# Designing an antibody against an HTH CENPB-type domain

The target is an HTH CENPB-type domain-containing protein from the Leotiomycetes fungi, and the sequence used may be just one domain of it. The site spans several helices and adjoining loops, mixing charged and nonpolar residues.

Target sequence: MNSNNQEARILLAIEAIHKDKKLSIRKAAMLYNIPRTTLRHRMEGLPLRTETRANRHNITELEEEVIVQYILDMDLRGFPPKLKNVEDMANDILESRGAKRVGKLWAHRFVKRRIELKTRFSRSGFD

Starting antibody Fv: VH: QVQLQESGPGLVKPSQTLSLTCSFSGFSSSDDDVDVGWIRQPSGKGLEWLAYIYEDDDTYYNPSLKSRLTISKDTSKNQVSLKITSVTAADTAVYFCARAKAFTYDYWGQGTLVTVSS VL: DIQMTQSTSSLSASVGDRVTITCRASQRINKYLAWYQQKPGKAVKLLIYYASNLDSGVPSRFSGSGSGTDYTLTISSLQQEDFATYFCQQSIYVRATFGQGTKLEIK

Here is the predicted structure of the unmutated complex.
């Protein structure tokens, strides 16, 4: 996992902690290679610097990588997300920093243009 | 086996400091990912989160009460305390302490009523 | 802060009924949501965490569902001991916020 995807690792770690009562913040920080204080700070809901720039809806390259890693992780675990879930995740990221939602076609275009995802969505009855 | 119990003064006069103690058993407040929070409920109203203390003593407070709150922990006594300075009638409520992980509260005390009245 | 809204403040139901209680968040909370039961004179009890996970010892007649901003707690066959007030709570941030509660009363 490359070091440029710290945001992706943070979001995956937060989800894992909430899903599993036995997974501590300390253990999750180790498993996801995130500084413990960084992970705790994000979970505390303090504003990120980008949250002061409300009403932007452009998903960043880093945020896109978070979504890709989530999809690949869920697919490896046997739970591939649907297009609606991809859209929801993008909007959850945007909402967390006070930005506007993506357009209706964003999720469709995203999964078509990312080579990692292209074949995973073309064979299923995703919405 | 996990139990928490709040204790407090019952009646407090306006402008005084309200001191509350949570005594617990069945866990250690230094156990990994075992946190404690304080929540209050005014009569006939909803629940309001007040403060959170992590297993390593790091703390977080409800910003709407600003700097009136202090949470502290004595691990050797299995106690967590909350102080609220400069109380008013708006601080009249049932006060709960609860054990937490990842901001979900899995065991609660039964609550202690505090009335702020002259 | 994230506002949690329970649109129904009280419900009347009979033993054996299927009951659904709803909760809406003012923004998406990614299933970081808990349900609690409060009875007079008793400690508050956690029922559901992560929107749909039953806490240990909670009867299987309780279930939770939802995503994004809209969540539900369902009791599939109401029992006498289920008459209580039910609160939802977002657990996405340390600054917990709770729904105002839904009181479930005997009809």
């Amino acid at each position: 996992m490359n070091s440029n995807n710290q945001e992706a690792r943070i979001l995956l770690a937060i989800e894992a902690i909430h899903k599993d009562k036995k997974l501590s913040i300390r253990k999750a920080a180790m498993l996801y290679n995130i500084p413990r204080t960084t992970l705790r700070h994000r979970m505390e809901g303090l504003p990120l610097r980008t949250e002061t720039r409300a009403n932007r809806h452009n998903i960043t390259e880093l945020e896109e990588e978070v979504i890709v890693q989530y999809i690949l992780d869920m697919d490896l675990r046997g739970f591939p997300p649907k297009l609606k879930n991809v859209e929801d995740m993008a909007n959850d990221i945007l909402e967390s920093r006070g930005a506007k939602r993506v357009g209706k076609l964003w999720a469709h275009r995203f999964v078509k243009r990312r080579i990692e995802l292209k074949t995973r969505f073309s064979r299923s009855g995703f919405d | 086996q996990v139990q928490l119990q709040e204790s407090g003064p019952g009646l407090v006069k306006p402008s005084q400091t309200l001191s509350l103690t949570c005594s617990f058993s069945g866990f250690s407040s230094s156990d990994d990912d075992v946190d404690v929070g304080w929540i209050r409920q005014p009569s006939g109203k909803g629940l309001e989160w007040l403060a959170y203390i992590y297993e390593d003593d790091d703390t977080y407070y409800n910003p709407s009460l600003k700097s009136r709150l202090t949470i502290s922990k004595d691990t050797s006594k299995n106690q967590v305390s909350l102080k609220i300075t400069s109380v008013t009638a708006a601080d009249t409520a049932v006060y709960f302490c609860a054990r937490a992980k990842a901001f979900t509260y899995d065991y609660w005390g039964q609550g202690t009523l505090v009335t702020v009245s002259s | 802060d994230i506002q949690m809204t329970q649109s129904t403040s009280s419900l009347s139901a009979s033993v054996g009924d299927r009951v659904t209680i709803t909760c809406r968040a003012s923004q998406r909370i990614n299933k970081y949501l808990a349900w609690y039961q409060q009875k007079p004179g008793k400690a508050v009890k956690l029922l559901i965490y992560y929107a749909s996970n039953l806490d240990s010892g909670v009867p299987s007649r309780f279930s939770g569902s939802g995503s994004g901003t809209d969540y539900t707690l369902t009791i599939s066959s109401l029992q006498q001991e289920d008459f209580a007030t039910y609160f939802c709570q977002q657990s996405i941030y340390v600054r917990a916020t709770f729904g105002q509660g839904t009181k479930l009363e005997i009809k």

Binder residues carry H: for the heavy chain or L: for the light chain, while unprefixed residues belong to the target. Numbering is sequential along each chain. Every structure here, and every gain, loss or tie, is a computed estimate rather than a measurement.

The starting design, our initial running best, has no reliable placement on the target.

## CDR-L1, CDR-L2 and CDR-H3

Problem 1. Is predicted binding diminished in the variant with L:Tyr32Met and L:Tyr50Glu?

Solution. Yes, it is diminished. CDR-L1 trades an aromatic ring for a flexible nonpolar chain, and CDR-L2 trades one for an acid. Neither design docks convincingly, so contacts cannot explain the decline. The starting design stays.

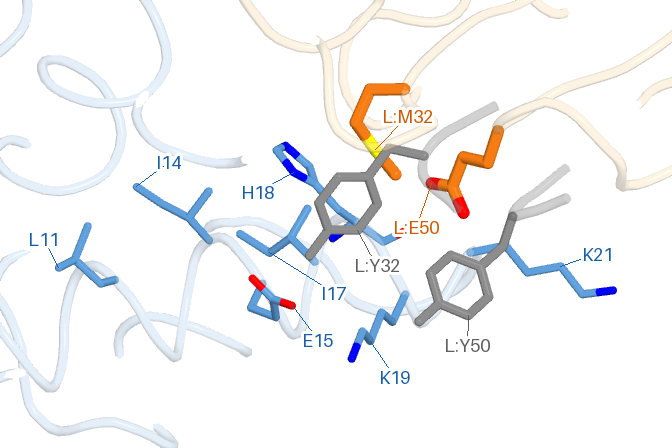
L:Tyr32Met and L:Tyr50Glu near target Glu15, His18 and Lys19, with old side chains gray, new ones orange and target residues blue. Dashes in these pictures mark polar contacts in a single prediction; the discussion ignores those that don't recur across predictions.

Problem 2. With H:Ala102Ile and L:Arg28Tyr, does the binder become less sticky toward the target?

Solution. Yes, it is predicted to be less sticky. CDR-H3 gains branched bulk and CDR-L1 loses a positive charge, but without a trustworthy pose the cause is unclear. Neither mutation is kept.

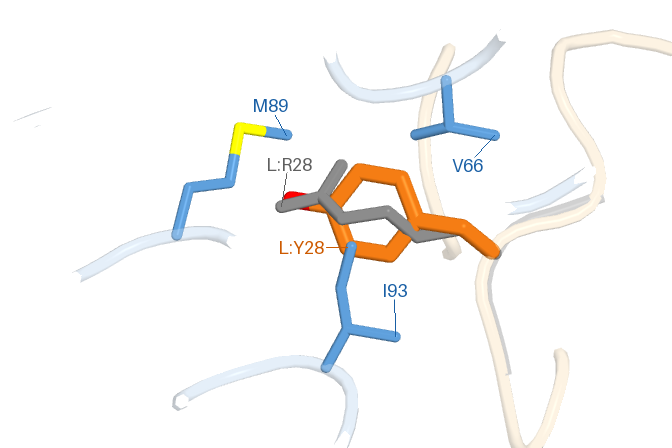
L:Arg28Tyr with target Val66, Met89 and Ile93, the old binder laid onto the new pose.

Problem 3. Does pairing L:Tyr32Lys with L:Asn53Arg favour binding or disfavour it?

Solution. It strongly favours predicted binding, and a defined pose emerges. L:Lys32 forms a salt bridge with target Glu15 and rests against His18. In CDR-L2, L:Arg53 lies along target Lys19 and hydrogen-bonds to its backbone.

Long, positive side chains can pack with their stems while their tips reach an acid or a backbone oxygen, which may anchor the light chain on this helix. The mutations share the credit, and both enter the running best.

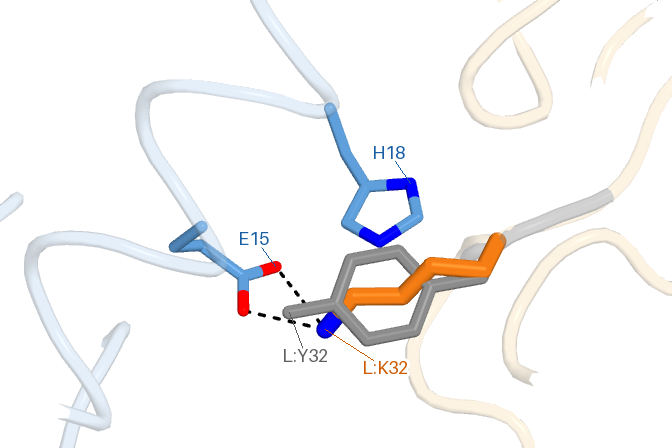
L:Tyr32Lys with target Glu15 and His18, the old binder laid onto the new pose.

## CDR-H2 and the light-chain loops

Problem 4. Do H:Tyr54Asn and L:Asp55Gly leave affinity intact?

Solution. No, predicted affinity drops sharply. In the running best, H:Tyr54 lies against target Arg40 and Glu44 and hydrogen-bonds to the latter, while L:Asp55 in CDR-L2 makes a salt bridge with Lys21. The variant has no dependable pose. Asparagine lacks the ring's reach and glycine has no charge, so either loss could be responsible. Both mutations are dropped.

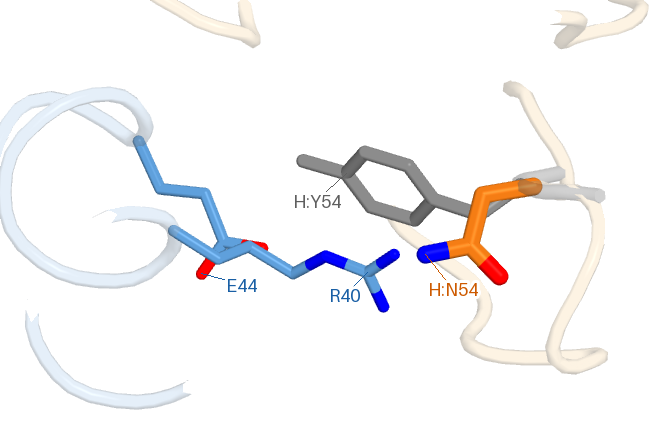
H:Tyr54Asn with target Arg40 and Glu44, the variant laid onto the earlier pose.

Problem 5. Is binding diminished by H:Glu55Asp together with L:Val94Asn?

Solution. Yes, modelled binding is greatly diminished. Beforehand, H:Glu55 forms salt bridges with target Arg36 and Arg40, and L:Val94 in CDR-L3 sits against Glu44. Afterwards, the binder cannot be placed reliably. The shorter acid or the loss of nonpolar packing might be the cause, but this round cannot separate them. The running best stands.

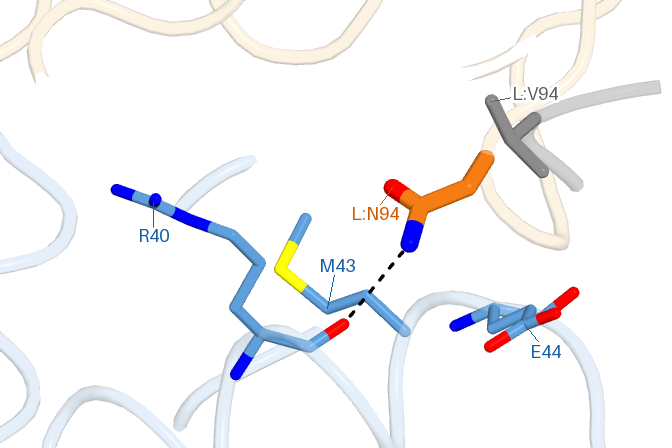
L:Val94Asn near target Arg40, Met43 and Glu44.

Problem 6. Do L:Tyr50Trp and L:Tyr93Ile make the binder less sticky?

Solution. Yes, it is expected to be far less sticky. L:Tyr50 hydrogen-bonds to target Glu15 and nestles among Glu15, His18 and Lys19, while L:Tyr93 in CDR-L3 covers Gly45. The variant loses its defined pose. Tryptophan is bulkier and lacks the hydroxyl, and isoleucine offers no flat face to lay over a glycine, so either may spoil the fit. Neither is retained.

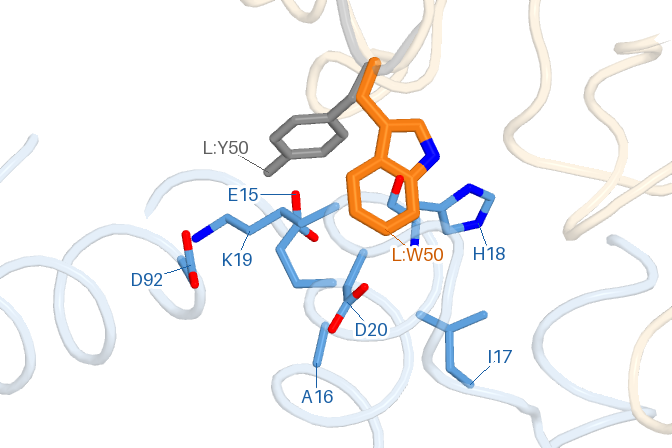
L:Tyr50Trp near target Glu15, His18 and Lys19, the variant laid onto the earlier pose.

## The target loop around Lys21

Problem 7. Does H:Lys101His favour binding or disfavour it?

Solution. It favours computed binding. In CDR-H3, the lysine hydrogen-bonds to the target backbone at Ile17, Asp20 and Leu23. Histidine bonds at Ile17, Asp20 and Lys21, and keeps the packing against Lys21.

New packing appears between H:Ala102 and His18, H:Phe103 and Glu44, and H:Asp106 and Lys21, although H:Asp32 loses its hydrogen bond to Ser24. The compact ring probably lets the whole loop sit more snugly. This mutation joins the running best.

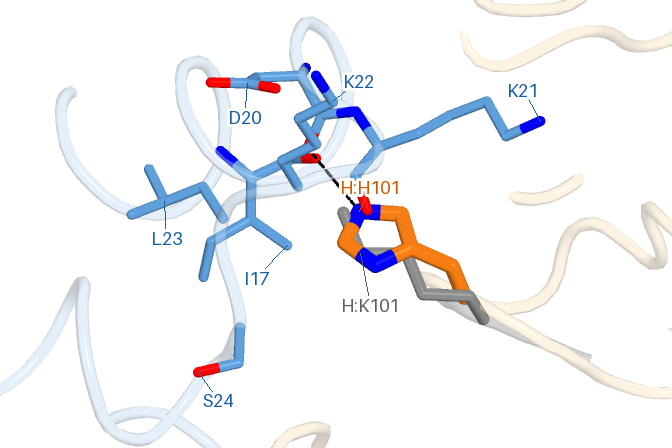
H:Lys101His beside target Ile17 and the stretch from Asp20 to Ser24.

Problem 8. Does H:Asp33Leu leave affinity intact?

Solution. Yes, predicted affinity is about the same. The CDR-H1 aspartate touches target Ser24, whereas leucine finds no lasting partner. Elsewhere, L:Asn30 comes against Glu95. The Ser24 contact seems dispensable or easily offset, and the running best keeps its aspartate.

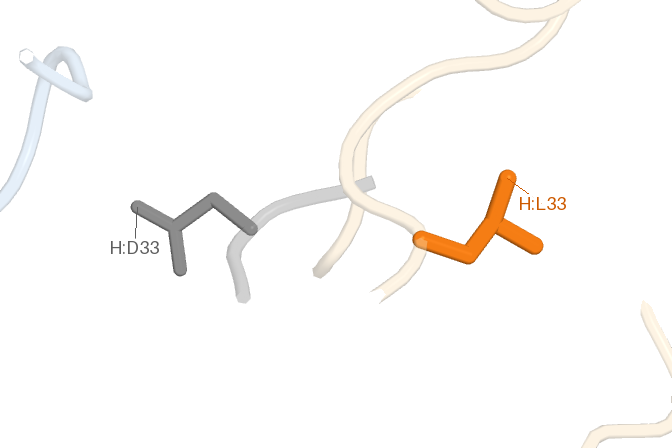
H:Asp33Leu, the old binder laid onto the new pose, with no target residue near enough to draw.

## The target helices bearing His18 and Glu44

Problem 9. Is binding diminished in the variant with H:Glu55Asp and L:Lys32Tyr?

Solution. Yes, predicted binding is diminished. H:Asp55 preserves the salt bridges to target Arg36 and Arg40. L:Tyr32 lies against Ile14, Glu15 and His18 but cannot form a salt bridge with Glu15. L:Ser91 gains a backbone hydrogen bond to His18, while H:His101 loses its bond to the Lys21 backbone.

The missing charge pair is a plausible cause, though the shorter acid may also contribute. Both mutations are set aside.

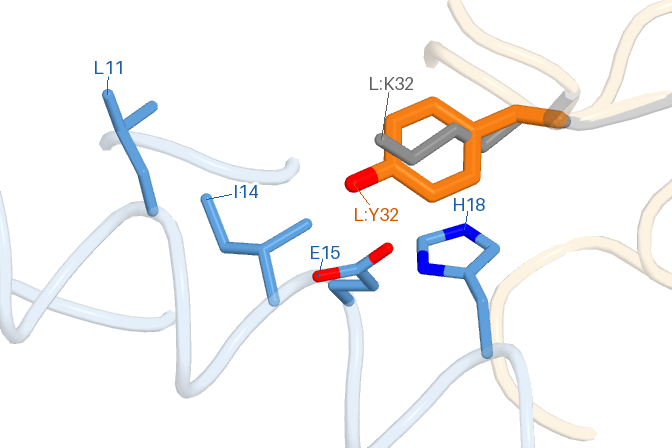
L:Lys32Tyr with target Leu11, Ile14, Glu15 and His18, the old binder laid onto the new pose.

Problem 10. With H:Tyr60His and H:Ala102Ser, does the binder become less sticky?

Solution. Yes, it is predicted to be much less sticky. In CDR-H2, H:His60 keeps the tyrosine's packing against target Glu44 and adds a hydrogen bond. H:Ala102 rests on His18, but serine only grazes Ile17, His18 and Met43. H:Asp56 also loses its salt bridge to Arg36, while H:Asp32 gains contact with Ser24.

A hydroxyl may be poorly suited to the partly nonpolar patch around Ile17 and Met43, though neither mutation is tested alone. The running best is unchanged.

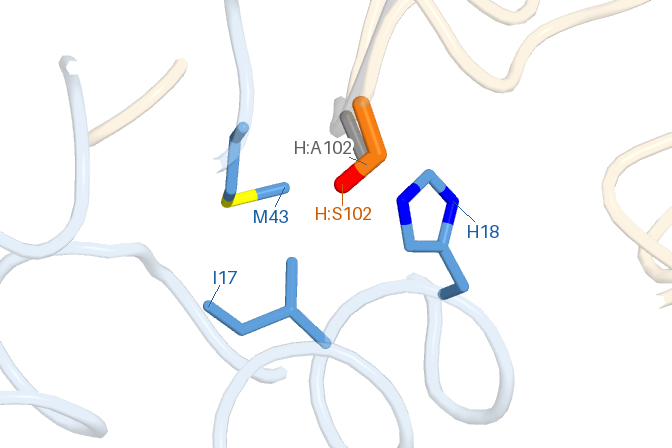
H:Ala102Ser near target Ile17, His18 and Met43.

Problem 11. Does H:Ala102Leu favour binding or disfavour it?

Solution. It strongly disfavours modelled binding. Alanine fits against target His18, whereas leucine leaves the binder without a credible pose. This time the position is isolated, and the likeliest reading is that there is too little room for a large side chain, even a nonpolar one. Alanine stays.

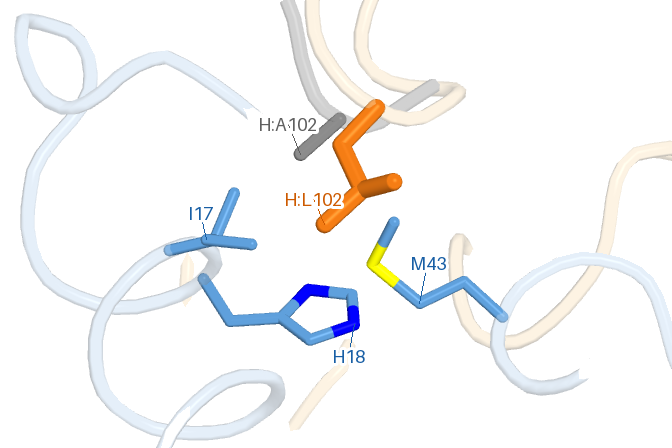
H:Ala102Leu near target Ile17, His18 and Met43.

Problem 12. Do L:Lys32Tyr and L:Val94Gln leave affinity intact?

Solution. No, computed affinity falls steeply. L:Tyr32 touches target His18 and Leu46, but replaces the Glu15 salt bridge with a hydrogen bond. L:Gln94 still meets Glu44, without valine's backbone-to-backbone hydrogen bond, and H:Phe103 loses contact with Glu44.

These losses apparently outweigh a new backbone hydrogen bond from L:Ser91 to His18, packing of L:Ile92 against Leu46, and relief of the like-charge approach between L:Lys31 and Arg101. Neither mutation can be blamed alone, and neither is kept.

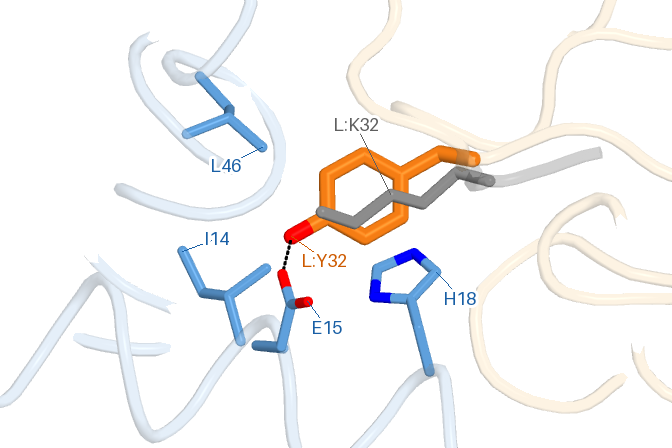
L:Lys32Tyr near target Ile14, Glu15, His18 and Leu46.

## CDR-L2 and CDR-L3

Problem 13. Is binding diminished in the L:Asp55Glu variant?

Solution. No, predicted binding is essentially unchanged. Either acid forms a salt bridge with target Lys21, whose flexibility probably accommodates the extra length. H:Asp32 regains its hydrogen bond to Ser24 without evident benefit. The running best keeps L:Asp55.

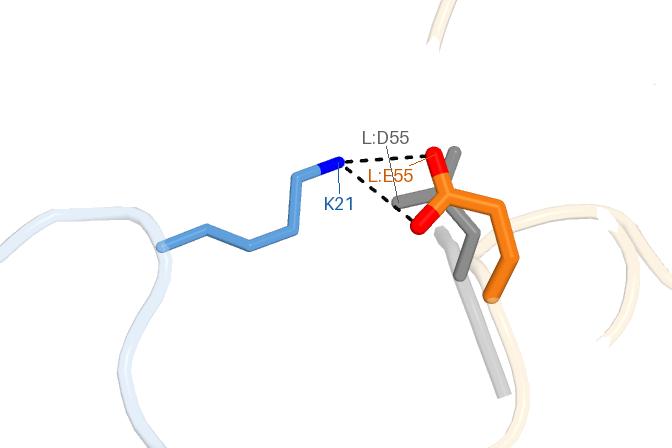
L:Asp55Glu beside target Lys21.

Problem 14. With L:Ile92Tyr and L:Val94Ile, does the binder become less sticky?

Solution. No, it is predicted to become stickier. L:Tyr92 lies against target Pro47, as isoleucine does, and L:Ile94 preserves both the packing and the backbone hydrogen bond with Glu44. A like-charge approach between L:Arg53 and Lys19 disappears.

The mutated residues keep their partners, so the contacts explain little. Aromatic rings often stack well on proline, and isoleucine adds nonpolar surface while keeping valine's branching, so either may improve the fit. Both are carried forward.

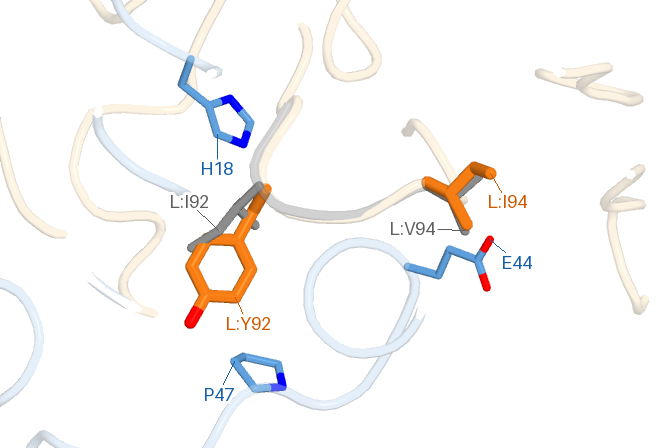
L:Ile92Tyr and L:Val94Ile near target His18, Glu44 and Pro47.

## The whole interface

The best design overall combines H:Lys101His, L:Tyr32Lys, L:Asn53Arg, L:Ile92Tyr and L:Val94Ile. Its predicted binding is far better than that of the start, with moderate confidence in the modelled interface.

Final sequence: VH: QVQLQESGPGLVKPSQTLSLTCSFSGFSSSDDDVDVGWIRQPSGKGLEWLAYIYEDDDTYYNPSLKSRLTISKDTSKNQVSLKITSVTAADTAVYFCARAHAFTYDYWGQGTLVTVSS VL: DIQMTQSTSSLSASVGDRVTITCRASQRINKKLAWYQQKPGKAVKLLIYYASRLDSGVPSRFSGSGSGTDYTLTISSLQQEDFATYFCQQSYYIRATFGQGTKLEIK

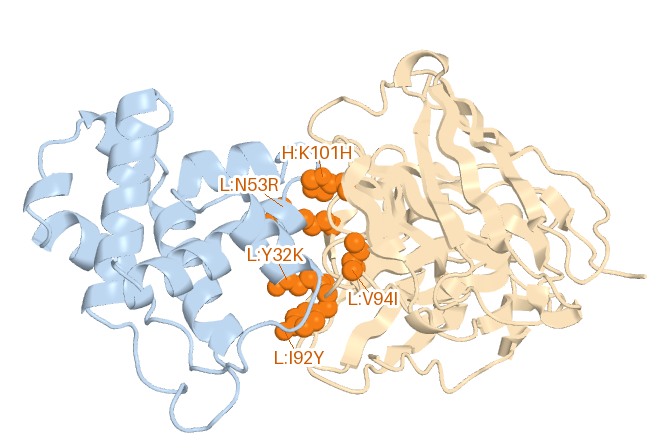
The final complex, with the target pale blue, the binder pale orange and side chains that differ from the start as orange spheres.

The predictions favour matching charges patch by patch. Positive L:Lys32 meets target Glu15, and either acid at L:55 serves Lys21. H:Glu55, H:Asp56 and H:Asp58 face the patch formed by Arg36 and Arg40. Further modelled salt bridges, untested individually, join H:Asp32 to Arg26, H:Asp106 to Lys21, L:Arg28 to Glu51 and L:Lys31 to Glu95.

Along the target backbone from Ile17 to Lys21, they favour hydrogen-bonding side chains: histidine at H:101 and, on paired evidence, arginine at L:53. For packing, they favour a small alanine at H:102 and, again from paired mutations, tyrosines at H:54, L:50 and L:92 with a branched nonpolar residue at L:94.

The clearest thing to avoid is bulk at H:102. Predicted binding also falls in variants that put polar residues at H:102 or L:94, remove the charge at L:32 or L:55, or replace the interface tyrosines.